# Shaping a minibinder against a Uma2 family endonuclease

A helical phenylalanine stood out at this site on a Uma2 family endonuclease from a Cytophagales bacterium. The starting design, a 77-residue minibinder, gathered side chains from both of its interface helices around that ring. Every structure and binding effect described here was predicted by computation, and none was measured.

Target sequence: MTSPAISLKERYTYKDYLTWGDEERWELIDGVAYNMSPGPNTKHQFISQELSGIIWSFLKGKSCRVVTAPFDVRLPKAGQSEDETDTVVQPDVAVFCDPKKFVKQGAIGAPDWVIEVLSPSTATKDLHLKGFLYQSHGVREYWIVDPEKEQVIVHRLNEELQRYTLPQFYDRTDSLTSAVLPELTISLDEIFKAAA

Starting binder: MKKIIASFTREGIEVKLIEDDGVYYYLLTDEDGDEYEVEVEEDDVEEFYYIAASNDKSLEDVIYNSLSAILYIIRNQ

Modelled complex:
Amino acid sequence: MTSPAISLKERYTYKDYLTWGDEERWELIDGVAYNMSPGPNTKHQFISQELSGIIWSFLKGKSCRVVTAPFDVRLPKAGQSEDETDTVVQPDVAVFCDPKKFVKQGAIGAPDWVIEVLSPSTATKDLHLKGFLYQSHGVREYWIVDPEKEQVIVHRLNEELQRYTLPQFYDRTDSLTSAVLPELTISLDEIFKAAA
Amino acid sequence: MKKIIASFTREGIEVKLIEDDGVYYYLLTDEDGDEYEVEVEEDDVEEFYYIAASNDKSLEDVIYNSLSAILYIIRNQ
């Protein structure tokens, strides 16, 4: 079976990305630039802060580290140099359990756990594309948090298949545990209440 | 004329990406046999082809993770 014609999108690398200044935020996915839009709204920020704060507090004295956007995460394909990497993301919240991935400017290599909080400017990318991206780089858990519908979609990597299982949907009446930090239980009611 | 351009089945849920005279949509059939249609923009499908080619993967491999978007739309509308 043959594929239809390929899109003629302009391709960029991390080297290009570094020249774009700080007035707007961008992500690169397979060389395609996506504008992250001016800052997320207040509800988005409160949810991101609450999640990162809960995770950070749990991680005191432990080896994993949580980071928040802005924070560049480069996801190179095999054979790409650091400056020629064509995928650079800025997850809202990310947990890394391998400290060797941290470099002077951000991280190189996949987080163990990524949380993206939906906004109008990023919703399509989060819902359609980033699942494939994070799966292909071995992100063990990928959560999509919807501030408006007060839902969380959880993707968990099946390590034998190297594919995410069926996405699981949760609402604010639920409490969740990530396989990355199995002793941490997060009350979704507390997350969404904090953004009210 | 309808054309199925990609399909997969996961855990009892069947998903087909269909093109019909320039209109693209997913047809989801759940484990109970209920069917749902979710429209897809042509630009998104072009991006799926680009991502598949860029990673030496099939279209099915790329759209497999669109199941979360499809279920999100169905669940909220």

Each variant was made from, and compared with, the best design at that point, called the parent. Mutations always refer to the binder.

## 1. Position 64

Mutating tyrosine 64 to phenylalanine made the design rank far lower. The tyrosine, on the second helix, had rested against the target's Arg163, and the variant could not be placed on the target with confidence. Only a hydroxyl was removed, which suggests that the ring's polar tip mattered, although no hydrogen bond was seen to explain why.

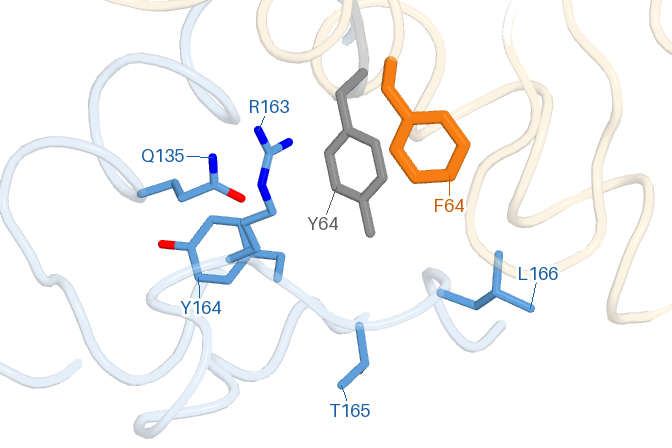
Tyrosine 64 to phenylalanine, laid onto the parent's pose near Arg163 and Tyr164, with the old side chain gray, the new one orange and target residues blue. Here and below, any dashes link polar atoms that lie close in one sampled model; the discussion ignores those that don't recur across predictions.

## 2. Position 47

With glutamate 47 changed to aspartate, predicted affinity rose. Both acids, on the first helix, hydrogen-bonded to the target's Tyr34 and lay against its Leu129, though aspartate gave up the packing with Tyr34. The shorter side chain may have made the same bond with less flexibility to lose. This variant became the parent.

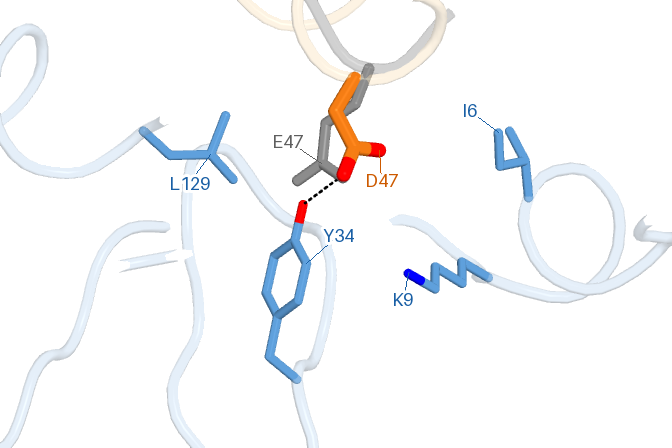
Glutamate 47 to aspartate, with the target's Lys9, Tyr34 and Leu129.

## 3. Positions 50, 51 and 69

Tyrosine 50 to histidine, isoleucine 51 to methionine and alanine 69 to glycine together ranked higher. On the first helix, His50 kept the hydrogen bond to the backbone of the target's Asp30 and the contact with its Val32, and added a bond to its Arg11. Met51, like isoleucine, covered the target's Leu129 and Phe132.

On the second helix, Gly69 only grazed the target's Leu127 and His128, where alanine had packed; losing the methyl may have let the backbones approach. No mutation could be credited alone, and all three were carried forward.

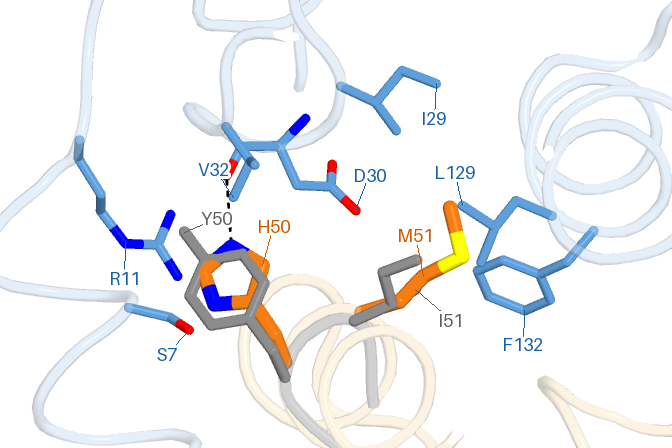
Tyrosine 50 to histidine and isoleucine 51 to methionine, with the target's Arg11, Asp30, Val32, Leu129 and Phe132.

## 4. Positions 46 and 66

Glutamate 46 to aspartate, paired with serine 66 to tyrosine, left the binder much less likely to bind, by the model. No reliable pose emerged. Glu46 had lacked a consistent partner, whereas Ser66 had hydrogen-bonded to the backbone of the target's His128. A bulky ring so near the target's main chain was the likelier problem, though it was not tested alone.

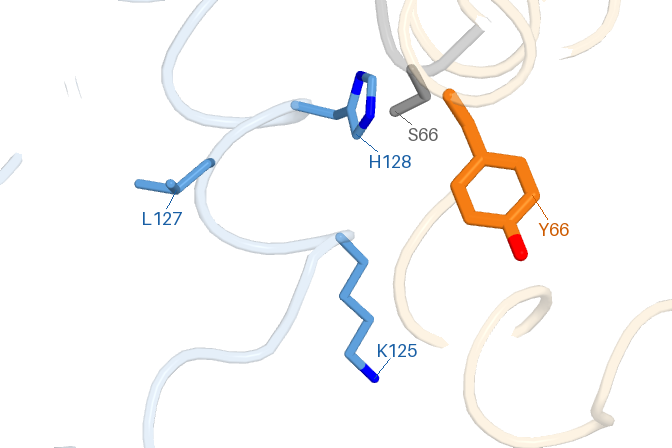
Serine 66 to tyrosine, beside the target's Lys125, Leu127 and His128.

## 5. Position 51

Replacing methionine 51 with lysine was predicted to destabilize the complex severely. The methionine had lain across the target's Leu129 and Phe132, and the variant had no dependable placement. Since isoleucine had also fitted here, the patch probably required a nonpolar side chain and could not compensate for burying a charge.

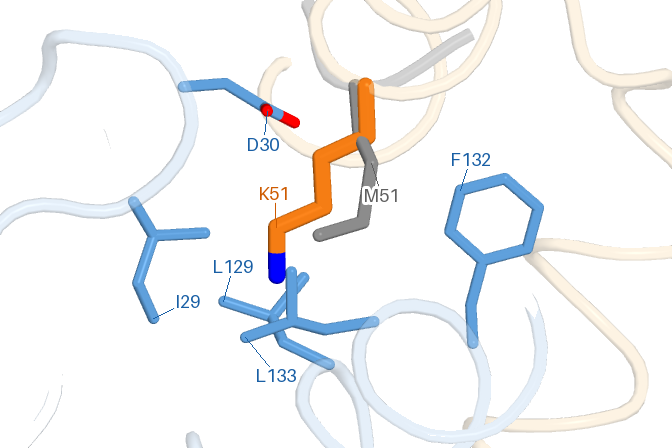
Methionine 51 to lysine, laid onto the parent's pose by the target's Leu129, Phe132 and Leu133.

## 6. Positions 11, 46 and 75

Glutamate 11 to asparagine, glutamate 46 to aspartate and arginine 75 to glutamine lowered predicted affinity. Asn11 preserved a loop contact with the target's Leu166, and Asp46 just reached its Lys9. Arg75 had leaned on the target's Phe169, but glutamine only brushed that ring and neighbouring Gln151. Arginine's long, flat-ended cation suits an aromatic face, so this was a plausible source of the loss.

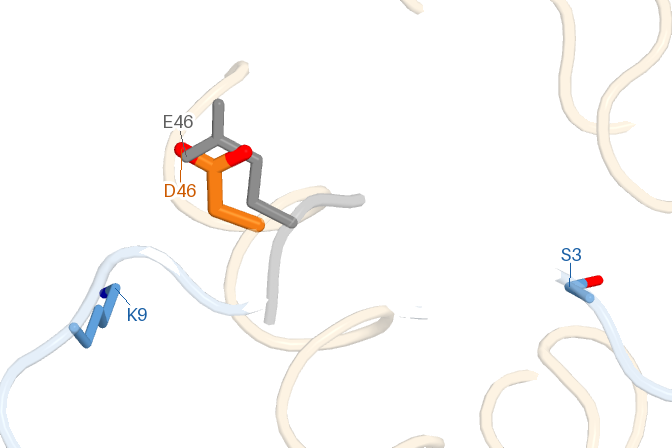
Glutamate 46 to aspartate, with the target's Ser3 and Lys9.

## 7. Position 68

The variant with serine 68 changed to tryptophan ranked far below the parent. Serine had sat against the target's His155 and Pro167, hydrogen-bonding to the histidine. Tryptophan touched both and reached the target's Ile153, but lost the bond. The binder's Arg10 and Leu71 also came away from the target's Leu166 and Phe169, respectively, as though the indole had wedged the surfaces apart.

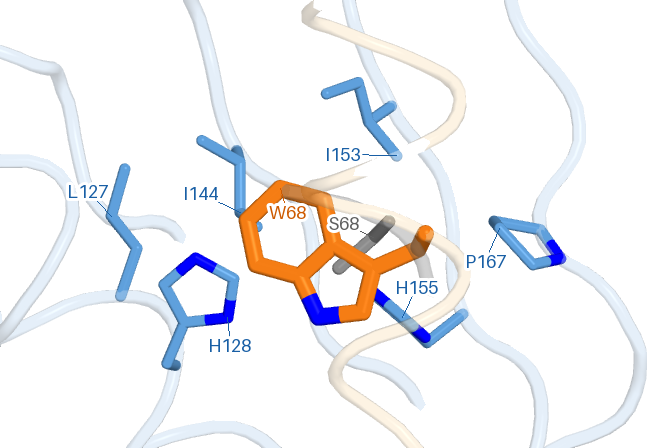
Serine 68 to tryptophan, among the target's Ile153, His155 and Pro167.

## 8. Position 72

Predicted affinity fell sharply when tyrosine 72 became leucine. From the second helix, tyrosine had reached the target's Leu118, Leu127, Ile153 and Phe169 and hydrogen-bonded to its Asp146. Leucine retained only Ile153 and Phe169, and the bond from the binder's Asn76 to the target's Gln151 also disappeared. This pocket appeared to need both the ring's reach and its hydroxyl.

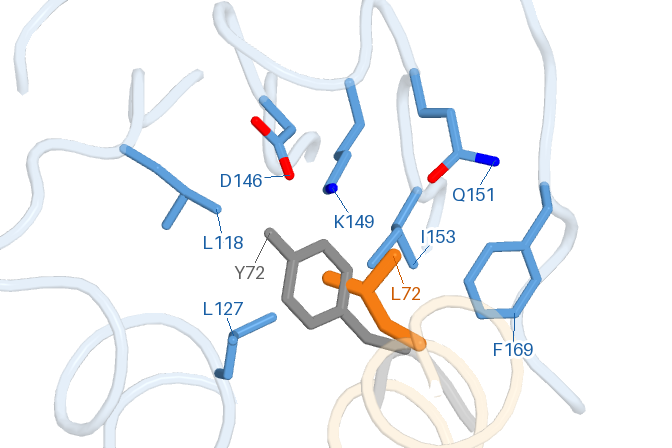
Tyrosine 72 to leucine, with the target's Leu118, Leu127, Asp146, Ile153 and Phe169.

## 9. Positions 13, 61 and 75

A variant combining isoleucine 13 to threonine, aspartate 61 to glutamate and arginine 75 to methionine ranked lower. Position 13, on a strand, made no lasting target contact in either form, and Met75 still lay against the target's Phe169. Glu61 lost aspartate's salt bridge to the target's Arg163, despite keeping the charge. That was the most visible cost, but removing Arg75 or altering the binder's fold could have contributed.

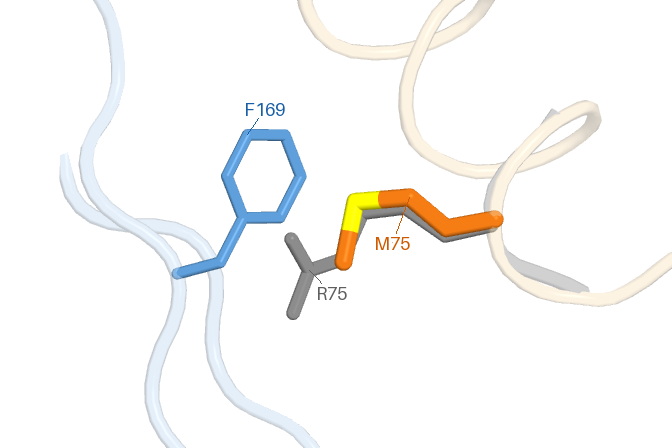
Arginine 75 to methionine, next to the target's Phe169.

## 10. Positions 64 and 70

Tyrosine 64 to glutamine with isoleucine 70 to asparagine was predicted to destabilize the complex greatly. Glutamine let go of the target's Arg163, while position 70 remained in marginal contact with its His128. Taken with the phenylalanine variant, this suggested that position 64 needed a ring and a polar tip together. Asparagine, a poor helix former, may also have weakened the binder itself.

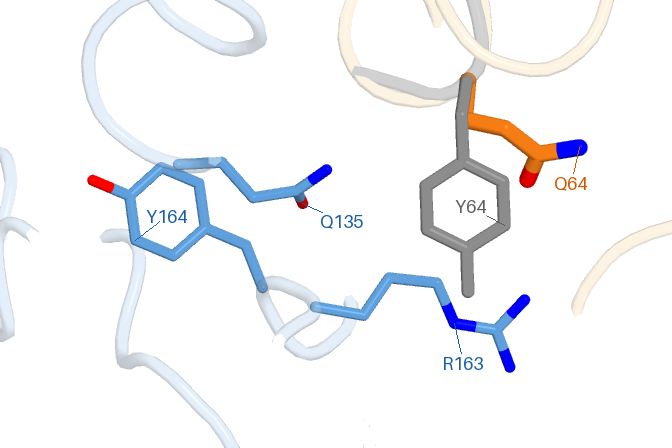
Tyrosine 64 to glutamine, near the target's Gln135, Arg163 and Tyr164.

## 11. Positions 44 and 68

Aspartate 44 to isoleucine and serine 68 to alanine made the design more likely to bind, by the model. Isoleucine, on the first helix, settled against the target's Thr124, which aspartate had scarcely reached. Ala68 kept the target's Pro167 but gave up its His155, hydrogen bond included.

That bond was therefore dispensable in this pairing, pointing to bulk as tryptophan's earlier problem. Better nonpolar packing and alanine's preference for helices could both have helped. The pair passed into the new parent.

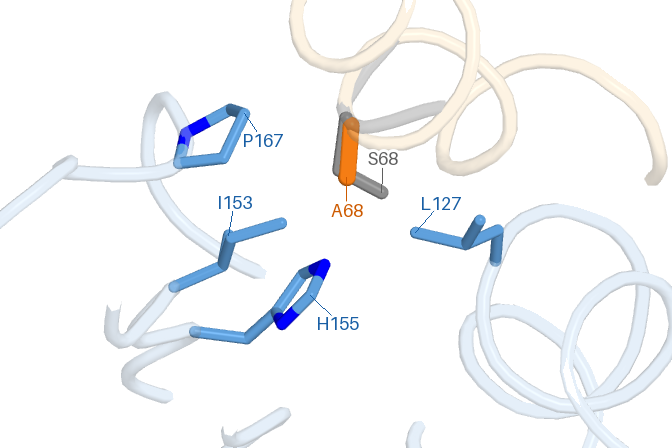
Serine 68 to alanine, with the target's Ile153, His155 and Pro167.

## 12. Position 46

On its own, glutamate 46 to aspartate left the ranking essentially unchanged. Glutamate had only skimmed the target's Ser7, and aspartate found no regular partner. Although the parent now differed, this suggested that the accompanying mutations had caused the losses in variants 4 and 6. Glu46 stayed.

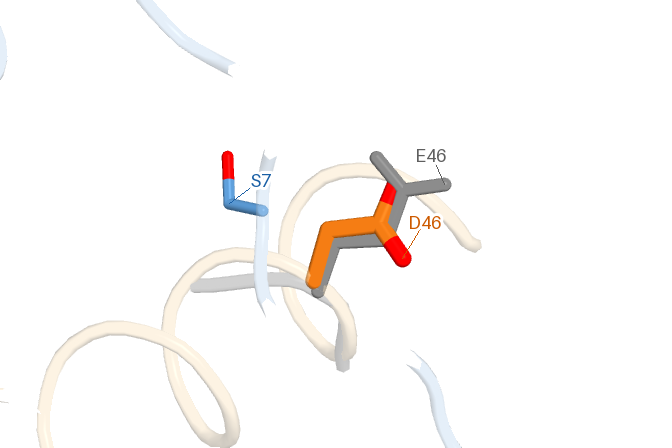
Glutamate 46 to aspartate, near the target's Ser7.

## 13. Position 65

Predicted affinity held about level when asparagine 65 was mutated to alanine. Asparagine, on the second helix, had hydrogen-bonded to the target's Gln135 and touched its Gly131 and Tyr164; alanine met its Phe132 instead.

The binder's Arg10 lost its hold on the target's Tyr164 to Leu166 segment, but its Glu11 bonded to the backbone there, and its Ile44 and Met51 gained packing. These shifts may have cancelled out. The parent was retained.

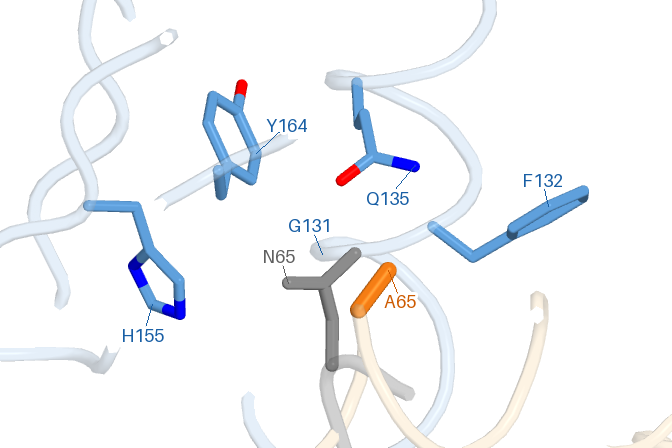
Asparagine 65 to alanine, with the target's Gly131, Phe132, Gln135 and Tyr164.

## 14. Position 65

Changing asparagine 65 to tryptophan lowered the design's rank. The indole spread over the target's Phe132, Gln135, Arg163 and Tyr164, without the bond to Gln135. Meanwhile, the binder's Asp61 and Tyr64 both lost the target's Arg163, and its Leu67 left the target's Pro167. Because alanine had tolerated losing the same bond, displacement of these neighbours was the likelier cost.

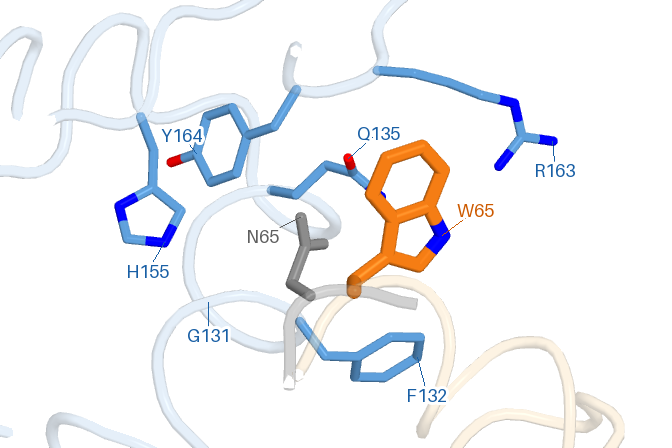
Asparagine 65 to tryptophan, with the target's Phe132, Gln135, Arg163 and Tyr164.

## 15. Positions 43, 69 and 72

Aspartate 43 to tryptophan, glycine 69 to methionine and tyrosine 72 to leucine together ranked far lower. Position 43 traded a faint contact with the target's Lys9 for packing against its Thr124. Met69 pressed against the target's Leu127 and His128, replacing glycine's backbone hydrogen bond to Leu127. Leu72 again failed to reach the target's Asp146.

The leucine alone had been very costly in an earlier parent, so the other two mutations could not be judged separately.

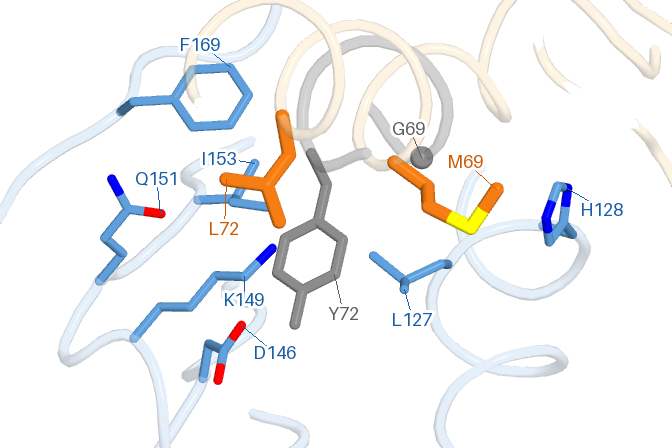
Tyrosine 72 to leucine and glycine 69 to methionine, with the target's Leu127, His128, Asp146 and Phe169.

## What the target wants from a binder

The best design was variant 11, which ranked far above the start and had a confidently predicted interface. It carried Ile44, Asp47, His50, Met51, Ala68 and Gly69.

Final binder: MKKIIASFTREGIEVKLIEDDGVYYYLLTDEDGDEYEVEVEEDIVEDFYHMAASNDKSLEDVIYNSLAGILYIIRNQ

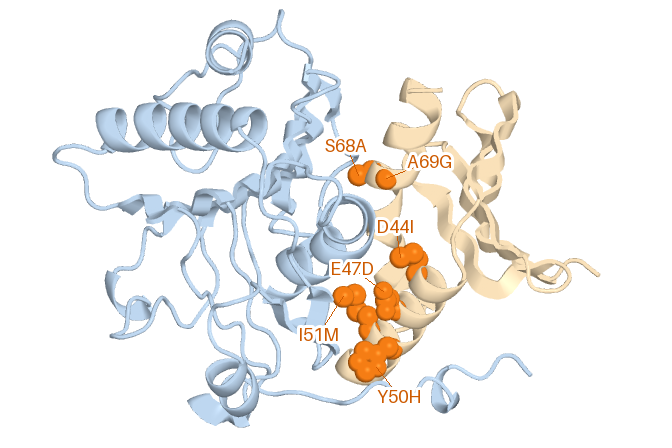
The final complex, with the target pale blue, the binder pale orange and side chains that differ from the start as orange spheres.

The predictions favored two tyrosines on the binder's second helix: Tyr72, in the target's nonpolar pocket and bonded to its Asp146, and Tyr64, against its Arg163. On the first helix, they favored a nonpolar residue at 51 over the target's Leu129 and Phe132, and a short acid at 47 bonding to its Tyr34 and, in the final design, pairing with its Lys9.

Support for the binder's Ile44, His50, Asp61 and Arg75 came only from combined mutations. Its Phe48, Asn55 and Val62 also lined the target's helix around His128 and Phe132, but went untested.

Where the second helix ran close to the target, the predictions favored small residues: Ser66, Ala68, Gly69 and either asparagine or alanine at 65. They argued against bulky rings along that face, lysine at 51 and trimming either key tyrosine.